The binder covers a largely helical surface on the minor tail protein from Alphaproteobacteria, where aromatic and aliphatic side chains lie among charged ones. It is a 77-residue minibinder with three helices.

Target sequence: MSKELVKNVQEPVAYRYAVPRLNPERPEWHYTMTKTKPDSQPLYASRKWVGLDDDEVHQAFCHAEYETPYSWDEDPEAWCKAFYNYVEAKLREKNQ

Starting binder: SVLEIIKSNIKLLVNTPDENFPSNVRSIKDIIIDALIEKGYSEEESQLIFEAIVYVVMKIRKRKKKKKKKKKKKKKQ

In silico complex, binder last:
């Protein structure tokens, strides 16, 4: 697999920007259909991003918990690495 | 690193009292999604990963509560 990532570029469907309010650490987001500010954040539609169903997330849990040398209680760092890698791989498989 | 952020926040959520759990999930959502976006995931993919994280947090919390109930039931001292 020597080819770079296939073209997945989407056009944004909307934009958002933060508006400072009473609490400057919790800004209010405004949503617009076009870019209205230089710092507007683009938003993309999931045209049909397929998530993991409950069974697939359960399988990721089982992989991390039972298919590695350590459970969550024994080594949370190794558990998280295994779980995260499994979820990422499954999502990529389903959303090529 | 994104793994350290995920680990720290799963630990936090797993140990969060029930009354604080919805608030803490909301606070951590932005932290985890921002870390995933910085690593290169799209916002939509980051959201899906975050949802999987919340699911396993709830699963671990449920198992913890069952273990506590069993210990209390078994015999007190």
């Amino acid at each position: 697999m020597s080819k770079e990532l296939v073209k997945n570029v989407q056009e944004p469907v909307a934009y958002r920007y933060a508006v400072p309010r009473l609490n400057p650490e919790r800004p209010e987001w405004h949503y617009t259909m076009t870019k209205t500010k230089p710092d507007s954040q683009p938003l993309y539609a999931s045209r049909k991003w397929v998530g993991l169903d409950d069974d697939e997330v359960h399988q990721a849990f089982c992989h991390a918990e039972y298919e590695t040398p350590y459970s969550w209680d024994e080594d949370p760092e190794a558990w998280c690495k295994a779980f995260y890698n499994y979820v990422e791989a499954k999502l990529r498989e389903k959303n090529q | 690193s994104v793994l350290e952020i995920i680990k720290s926040n799963i630990k936090l959520l797993v140990n969060t009292p029930d009354e604080n759990f919805p608030s803490n999930v909301r606070s951590i959502k932005d932290i985890i999604i921002d870390a995933l976006i910085e690593k290169g995931y799209s916002e939509e993919e980051s959201q899906l990963i975050f949802e999987a994280i919340v699911y396993v947090v709830m699963k671990i919390r449920k198992r913890k509560k069952k273990k506590k109930k069993k210990k209390k039931k078994k015999k007190k001292q």

All structures and binding effects here are computed rather than measured, and may be mistaken. Each variant makes substitutions in the incumbent, the best binder so far.

## Positions 6 and 48

Binder Ile6 in helix 1 rests on target Tyr84, and Leu48 in helix 3 meets target Trp49, Gly51 and Leu91. How would you describe the impact of Ile6 to Leu plus Leu48 to Tyr?

Strongly negative, the prediction says. No reliable binding arrangement emerges. The larger ring may crowd the target, but neither substitution can be blamed alone.

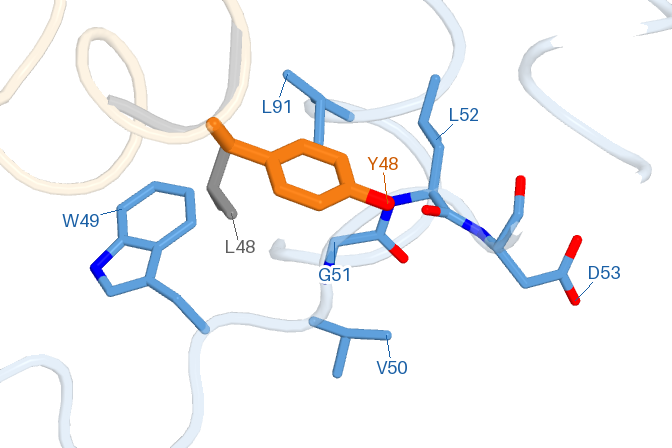
Leu48 to Tyr is overlaid on the incumbent's pose, with the old side chain gray, the new one orange and target residues, including Trp49, Gly51 and Leu91, blue. Dashes in these pictures mark polar contacts in a single prediction; a bond that most other predictions lack is treated as absent in the text.

## Position 41

Tyr41, in a binder loop, lies against target Tyr84 and Glu88 and hydrogen-bonds to both. Is it true that Tyr41 to Phe would impair recognition?

True: predicted recognition suffers greatly, and the binder cannot be placed with confidence. Phenylalanine keeps the ring but lacks the hydroxyl, suggesting that the hydrogen bonds matter.

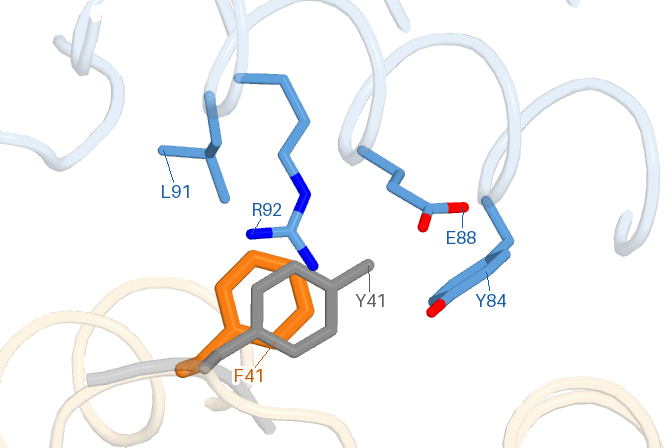
Tyr41 to Phe appears beside target Tyr84 and Glu88.

## Position 10

Binder Ile10 in helix 1 leans on target Trp72. Could Ile10 to Val cost the binder some grip?

Yes, the modelled grip loosens sharply, leaving no dependable complex. Valine is one carbon smaller and may fall short of the tryptophan ring.

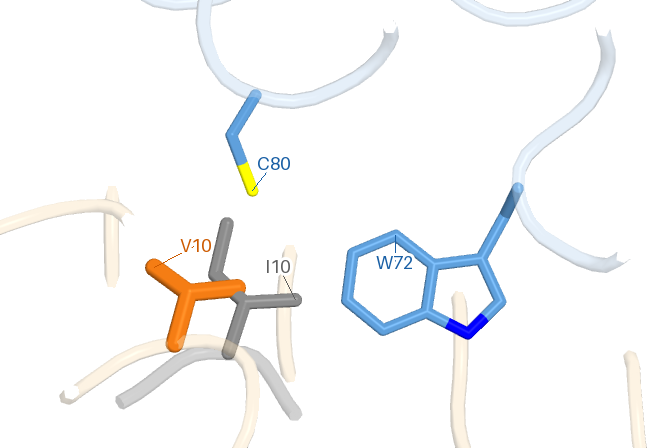
Ile10 to Val is shown with target Trp72 and Cys80.

## Position 67

Binder Lys67 in helix 3 only grazes target Asp73. Is Lys67 to Met tolerated without loss of affinity?

No, predicted affinity falls steeply, and the binder's placement becomes uncertain. Methionine removes a positive charge, but so faint a contact does not explain the loss.

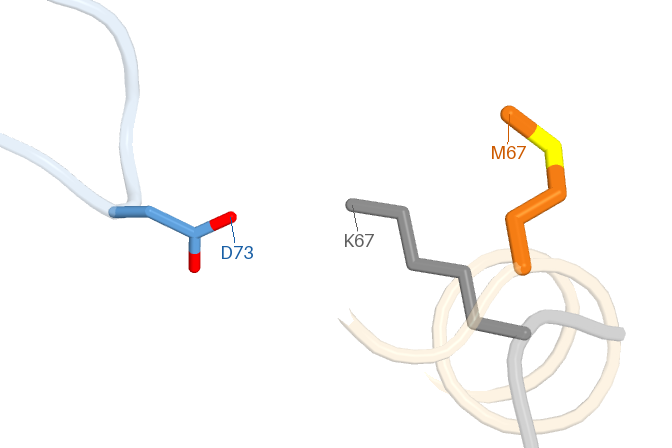
Lys67 to Met is overlaid on the incumbent's pose near target Asp73.

## Position 3

Binder Leu3, early in helix 1, sits against target Lys81 and Tyr84. Is Leu3 to Asp an upgrade?

No, it is a large predicted downgrade, with no convincing complex. Although aspartate could in principle pair with lysine, its short, charged side chain probably makes a poor cover for the tyrosine ring.

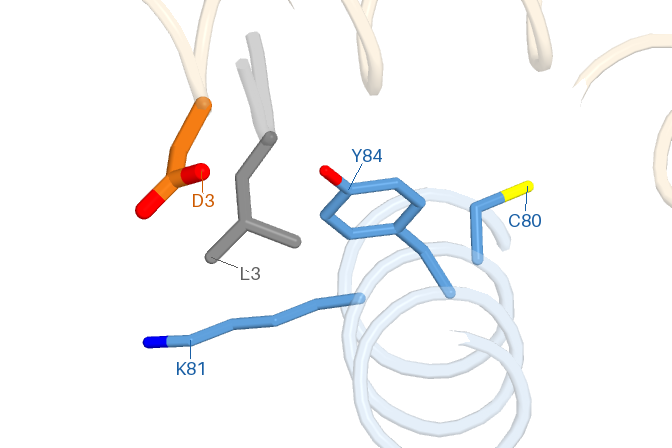
Leu3 to Asp appears with target Lys81 and Tyr84.

## Positions 2 and 7

In binder helix 1, Val2 brushes target Tyr84, while Lys7 lies along target Pro76, Glu77 and Cys80. What impact would Val2 to Leu plus Lys7 to Leu have?

A negative one is predicted. Binder Leu2 settles against Tyr84, Leu7 adds target Trp72 to its neighbours, and binder Glu4 no longer sits near the like-charged Glu77. Losing lysine's positive charge beside that glutamate may outweigh these apparent gains, though the two substitutions are not separated.

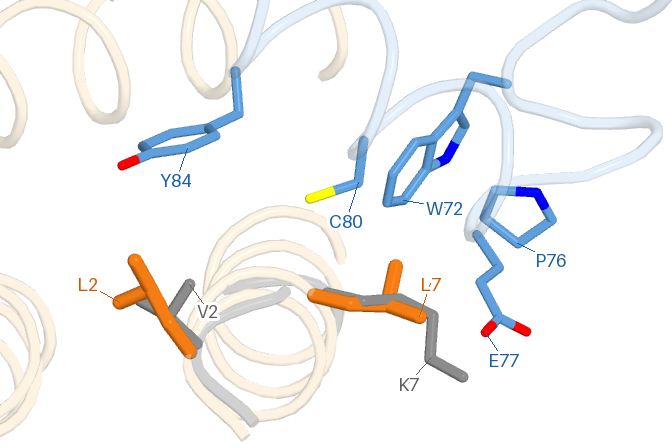
Lys7 to Leu and Val2 to Leu appear with target Trp72, Glu77 and Tyr84.

## Position 2

Binder Val2 makes only glancing contact with target Tyr84. Would it be fair to say that Val2 to Tyr impairs recognition?

Yes, modelled recognition is severely impaired, and no trustworthy arrangement remains. A bulky ring may fit badly at this helix tip, but the original contact offers little explanation.

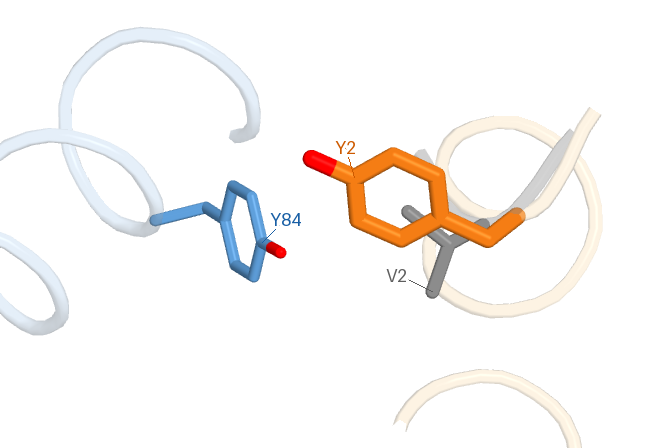
Val2 to Tyr is overlaid on the incumbent's pose beside target Tyr84.

## Positions 45 and 52

In binder helix 3, Glu45 touches target Trp49, and Ala52 nestles against target Val57 and Val87. Could Glu45 to Ala plus Ala52 to Leu weaken the grip?

Yes, the predicted grip is far weaker, with no clear docking position. Leucine may overfill the space by the valines, although shortening Glu45 could also contribute.

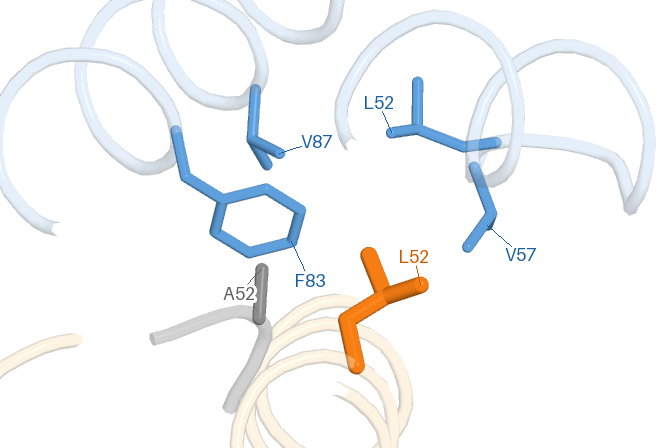
Ala52 to Leu is shown among target Val57, Phe83 and Val87.

## Positions 11 and 48

Binder Lys11 in helix 1 contacts target Trp72 and Pro76, while binder Leu48 meets target Trp49, Gly51 and Leu91. Are Lys11 to Met and Leu48 to Tyr tolerated together?

No, computed affinity drops. Met11 keeps the same partners, but Tyr48 now lies against target Arg47, Val50 and Gly51. The binder shifts, gaining helix 1 contacts with target Cys80 and Trp72 while losing helix 3 contacts with target Trp49, Val87 and Asp54. Tyrosine's bulk may drive the shift, though it is not tested alone.

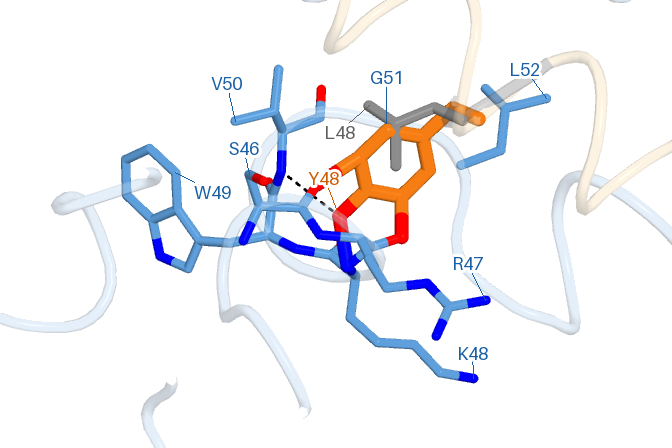
Leu48 to Tyr appears near target Arg47, Val50 and Gly51, with the old binder overlaid on the new pose.

## Position 56

Binder Val56 in helix 3 faces an aromatic cluster, target Phe61, Trp79 and Phe83. Is Val56 to Tyr an upgrade?

No, a major downgrade is predicted, without a credible bound structure. The target's rings probably leave too little room for another.

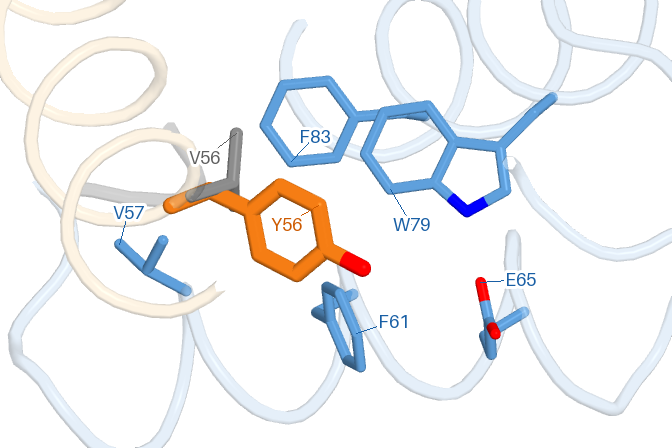
Val56 to Tyr is overlaid on the incumbent's pose among target Phe61, Trp79 and Phe83.

## Position 34

Binder Asp34 in helix 2 has no lasting contact with the target. How would you describe the impact of Asp34 to Asn?

Positive, according to the prediction, and this variant replaces the starting design as incumbent. Asn34 has no consistent target partner either, so contacts do not explain the gain. Removing a negative charge might help the binder's own fold.

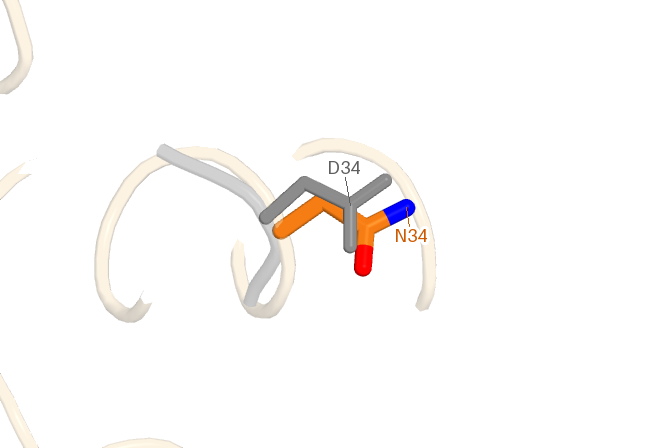
Asp34 to Asn is shown with no target residue near enough to draw.

## Position 33

Neighbouring binder Ile33 also lacks a regular target partner. Is it true that Ile33 to Val would impair recognition?

Not true: predicted recognition improves, and Val33 joins Asn34 in the incumbent. Valine remains off the interface, but binder Ile60 gains contact with target Phe61. The smaller side chain may let the helices settle differently.

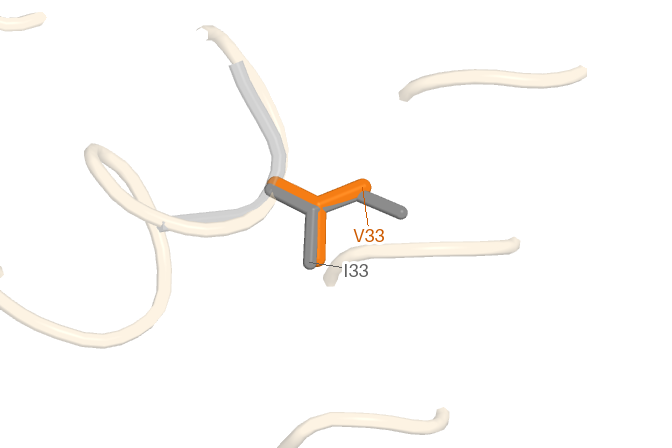
Ile33 to Val appears with no target residue in drawing range.

## Positions 3 and 36

Binder Leu3 touches target Lys81 and Tyr84, and Leu36 in binder helix 2 shares that tyrosine. Could Leu3 to Phe plus Leu36 to Ile cost some grip?

Yes, the modelled grip loosens. Both positions keep their partners, but binder Tyr41 loses its hydrogen bond to Tyr84, and binder Lys7 parts from target Cys80. Either new shape might disturb the fit around Tyr84.

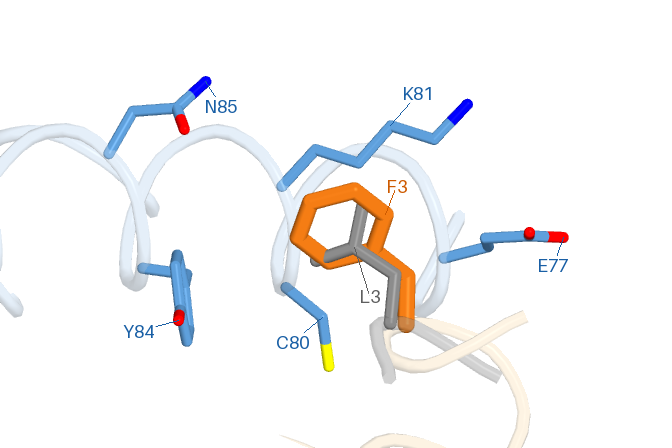
Leu3 to Phe is shown with target Cys80, Lys81 and Tyr84.

## Position 48

Binder Leu48 bridges the target's loop residues Trp49 and Gly51 and its helical Leu91. Is Leu48 to Val tolerated without loss of affinity?

No, a large loss is predicted. Valine keeps those partners and adds target Leu52, while binder Ile49 trades target Tyr84 for Leu91. Binder Leu36 also leaves Tyr84, and binder Glu45 loses a salt bridge to target Arg92. Accommodating the shorter side chain may pull these other contacts out of line.

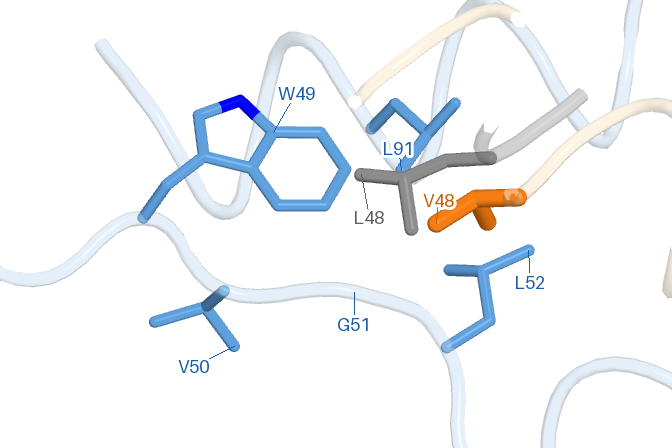
Leu48 to Val appears with target Trp49, Gly51, Leu52 and Leu91.

## Position 52

Binder Ala52 presents just a methyl group to target Val57 and Val87. Is Ala52 to Ile an upgrade?

No, it is a steep computed downgrade, and the binding arrangement is unresolved. Enlargement alone does the damage here, supporting the inference that this spot is cramped.

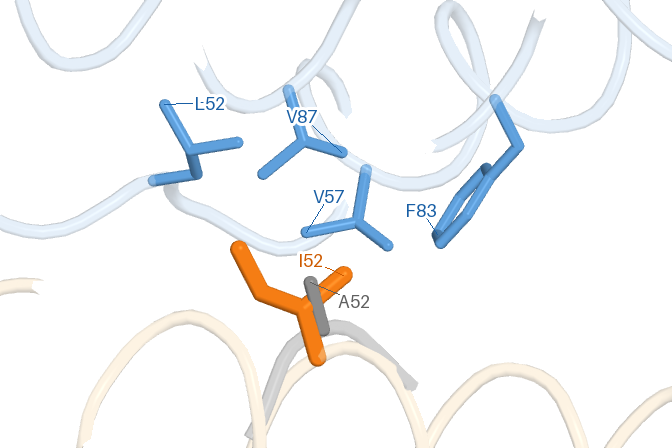
Ala52 to Ile is overlaid on the incumbent's pose near target Val57 and Val87.

## Position 7

Binder Lys7 stretches across target Pro76, Glu77 and Cys80. What impact would Lys7 to Phe have?

A strongly negative one is expected. Phenylalanine retains these neighbours, and binder Ile10, Val14 and Tyr41 gain contacts. However, binder Lys11 loses target Trp72 and Pro76, and binder Tyr55 loses target Asp54. As with leucine, a hydrophobic group seems a poor replacement for a flexible, positive side chain near Glu77.

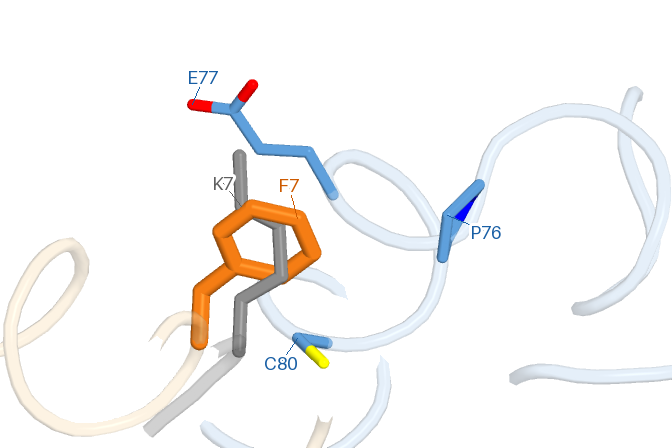
Lys7 to Phe is shown with target Pro76, Glu77 and Cys80.

## Position 67 again

Binder Lys67 sits just within reach of target Asp73. Would it be fair to say that Lys67 to Phe impairs recognition?

No, predicted recognition stays about steady, and the incumbent is kept. Phe67 makes no persistent target contact. The charge therefore seems dispensable in this design, leaving the earlier methionine result unexplained.

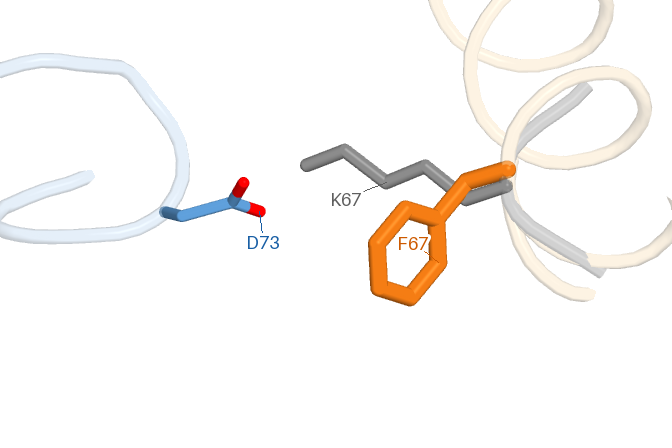
Lys67 to Phe appears with target Asp73.

## Positions 3 and 10

Binder Leu3 rests on target Lys81 and Tyr84, and binder Ile10 on target Trp72. Could Leu3 to Ile plus Ile10 to Met weaken the grip?

No, the predicted grip tightens, and both substitutions enter the incumbent. Ile3 keeps only Tyr84, while Met10 touches both Trp72 and target Trp79. Methionine's longer reach may help, consistent with valine's poor showing, but neither substitution earns separate credit.

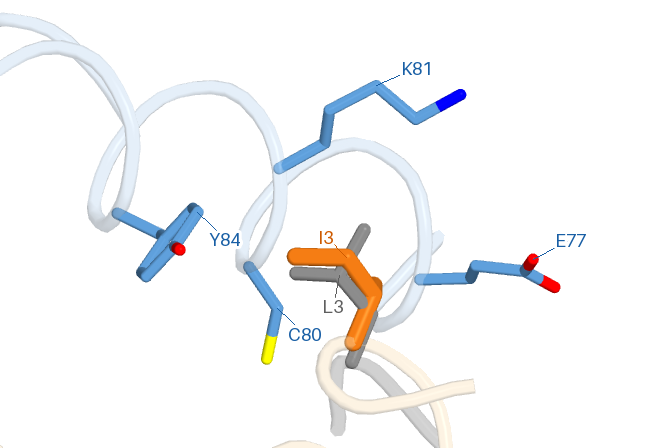
Leu3 to Ile is shown with target Lys81 and Tyr84.

## Positions 47 and 56

In binder helix 3, Gln47 has no stable target contact, while Val56 meets target Phe61, Trp79 and Phe83. Are Gln47 to Glu and Val56 to Ala tolerated together?

Yes, predicted affinity is about unchanged, so the incumbent stays. Glu47 remains off the interface, and Ala56 keeps the aromatic partners. Binder Ile6 gains target Cys80, and binder Tyr55 trades target Asp54 for His58. The cluster seems to accept a smaller side chain more readily than a larger one.

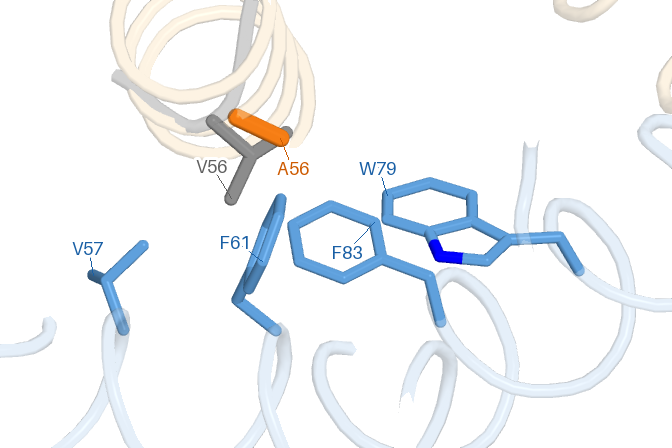
Val56 to Ala appears among target Phe61, Trp79 and Phe83.

## The resulting design

The best design overall carries Leu3 to Ile, Ile10 to Met, Ile33 to Val and Asp34 to Asn. It is predicted to bind far better than the start, with a confidently modelled interface.

Final binder: SVIEIIKSNMKLLVNTPDENFPSNVRSIKDIIVNALIEKGYSEEESQLIFEAIVYVVMKIRKRKKKKKKKKKKKKKQ

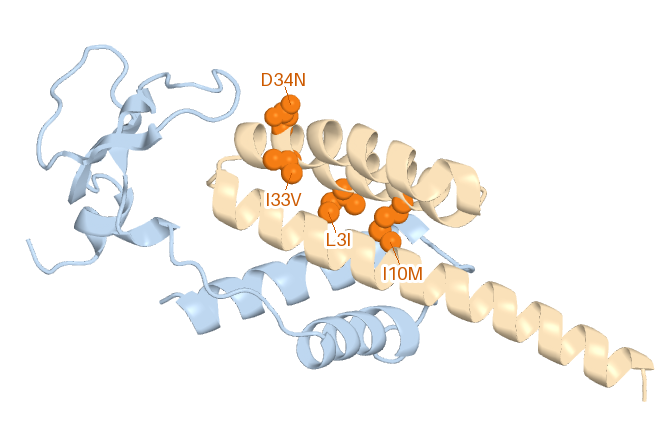
The whole final complex shows the target in pale blue, the binder in pale orange and the substituted side chains as orange spheres.

The predictions favor closely fitted hydrophobic side chains over the target's aromatic ones. Aliphatic residues at binder positions 3, 6, 36 and 49 surround target Tyr84, methionine at 10 reaches target Trp72 and Trp79, and leucine at 48 spans target Trp49 and Leu91. Small residues suit the middle of binder helix 3: alanine at 52, and valine or perhaps alanine at 56.

They also favor keeping binder Tyr41 for its hydrogen bonds to target Tyr84 and Glu88, and binder Lys7 beside target Glu77. Away from the interface, binder Val33 and Asn34 are preferred. The changes to avoid, on these predictions, are aspartate at 3, tyrosine at 2, a hydrophobic residue at 7, shortening at 10 or 48, removal of the hydroxyl at 41, added bulk at 52, 56 and probably 48, and, for unclear reasons, methionine at 67.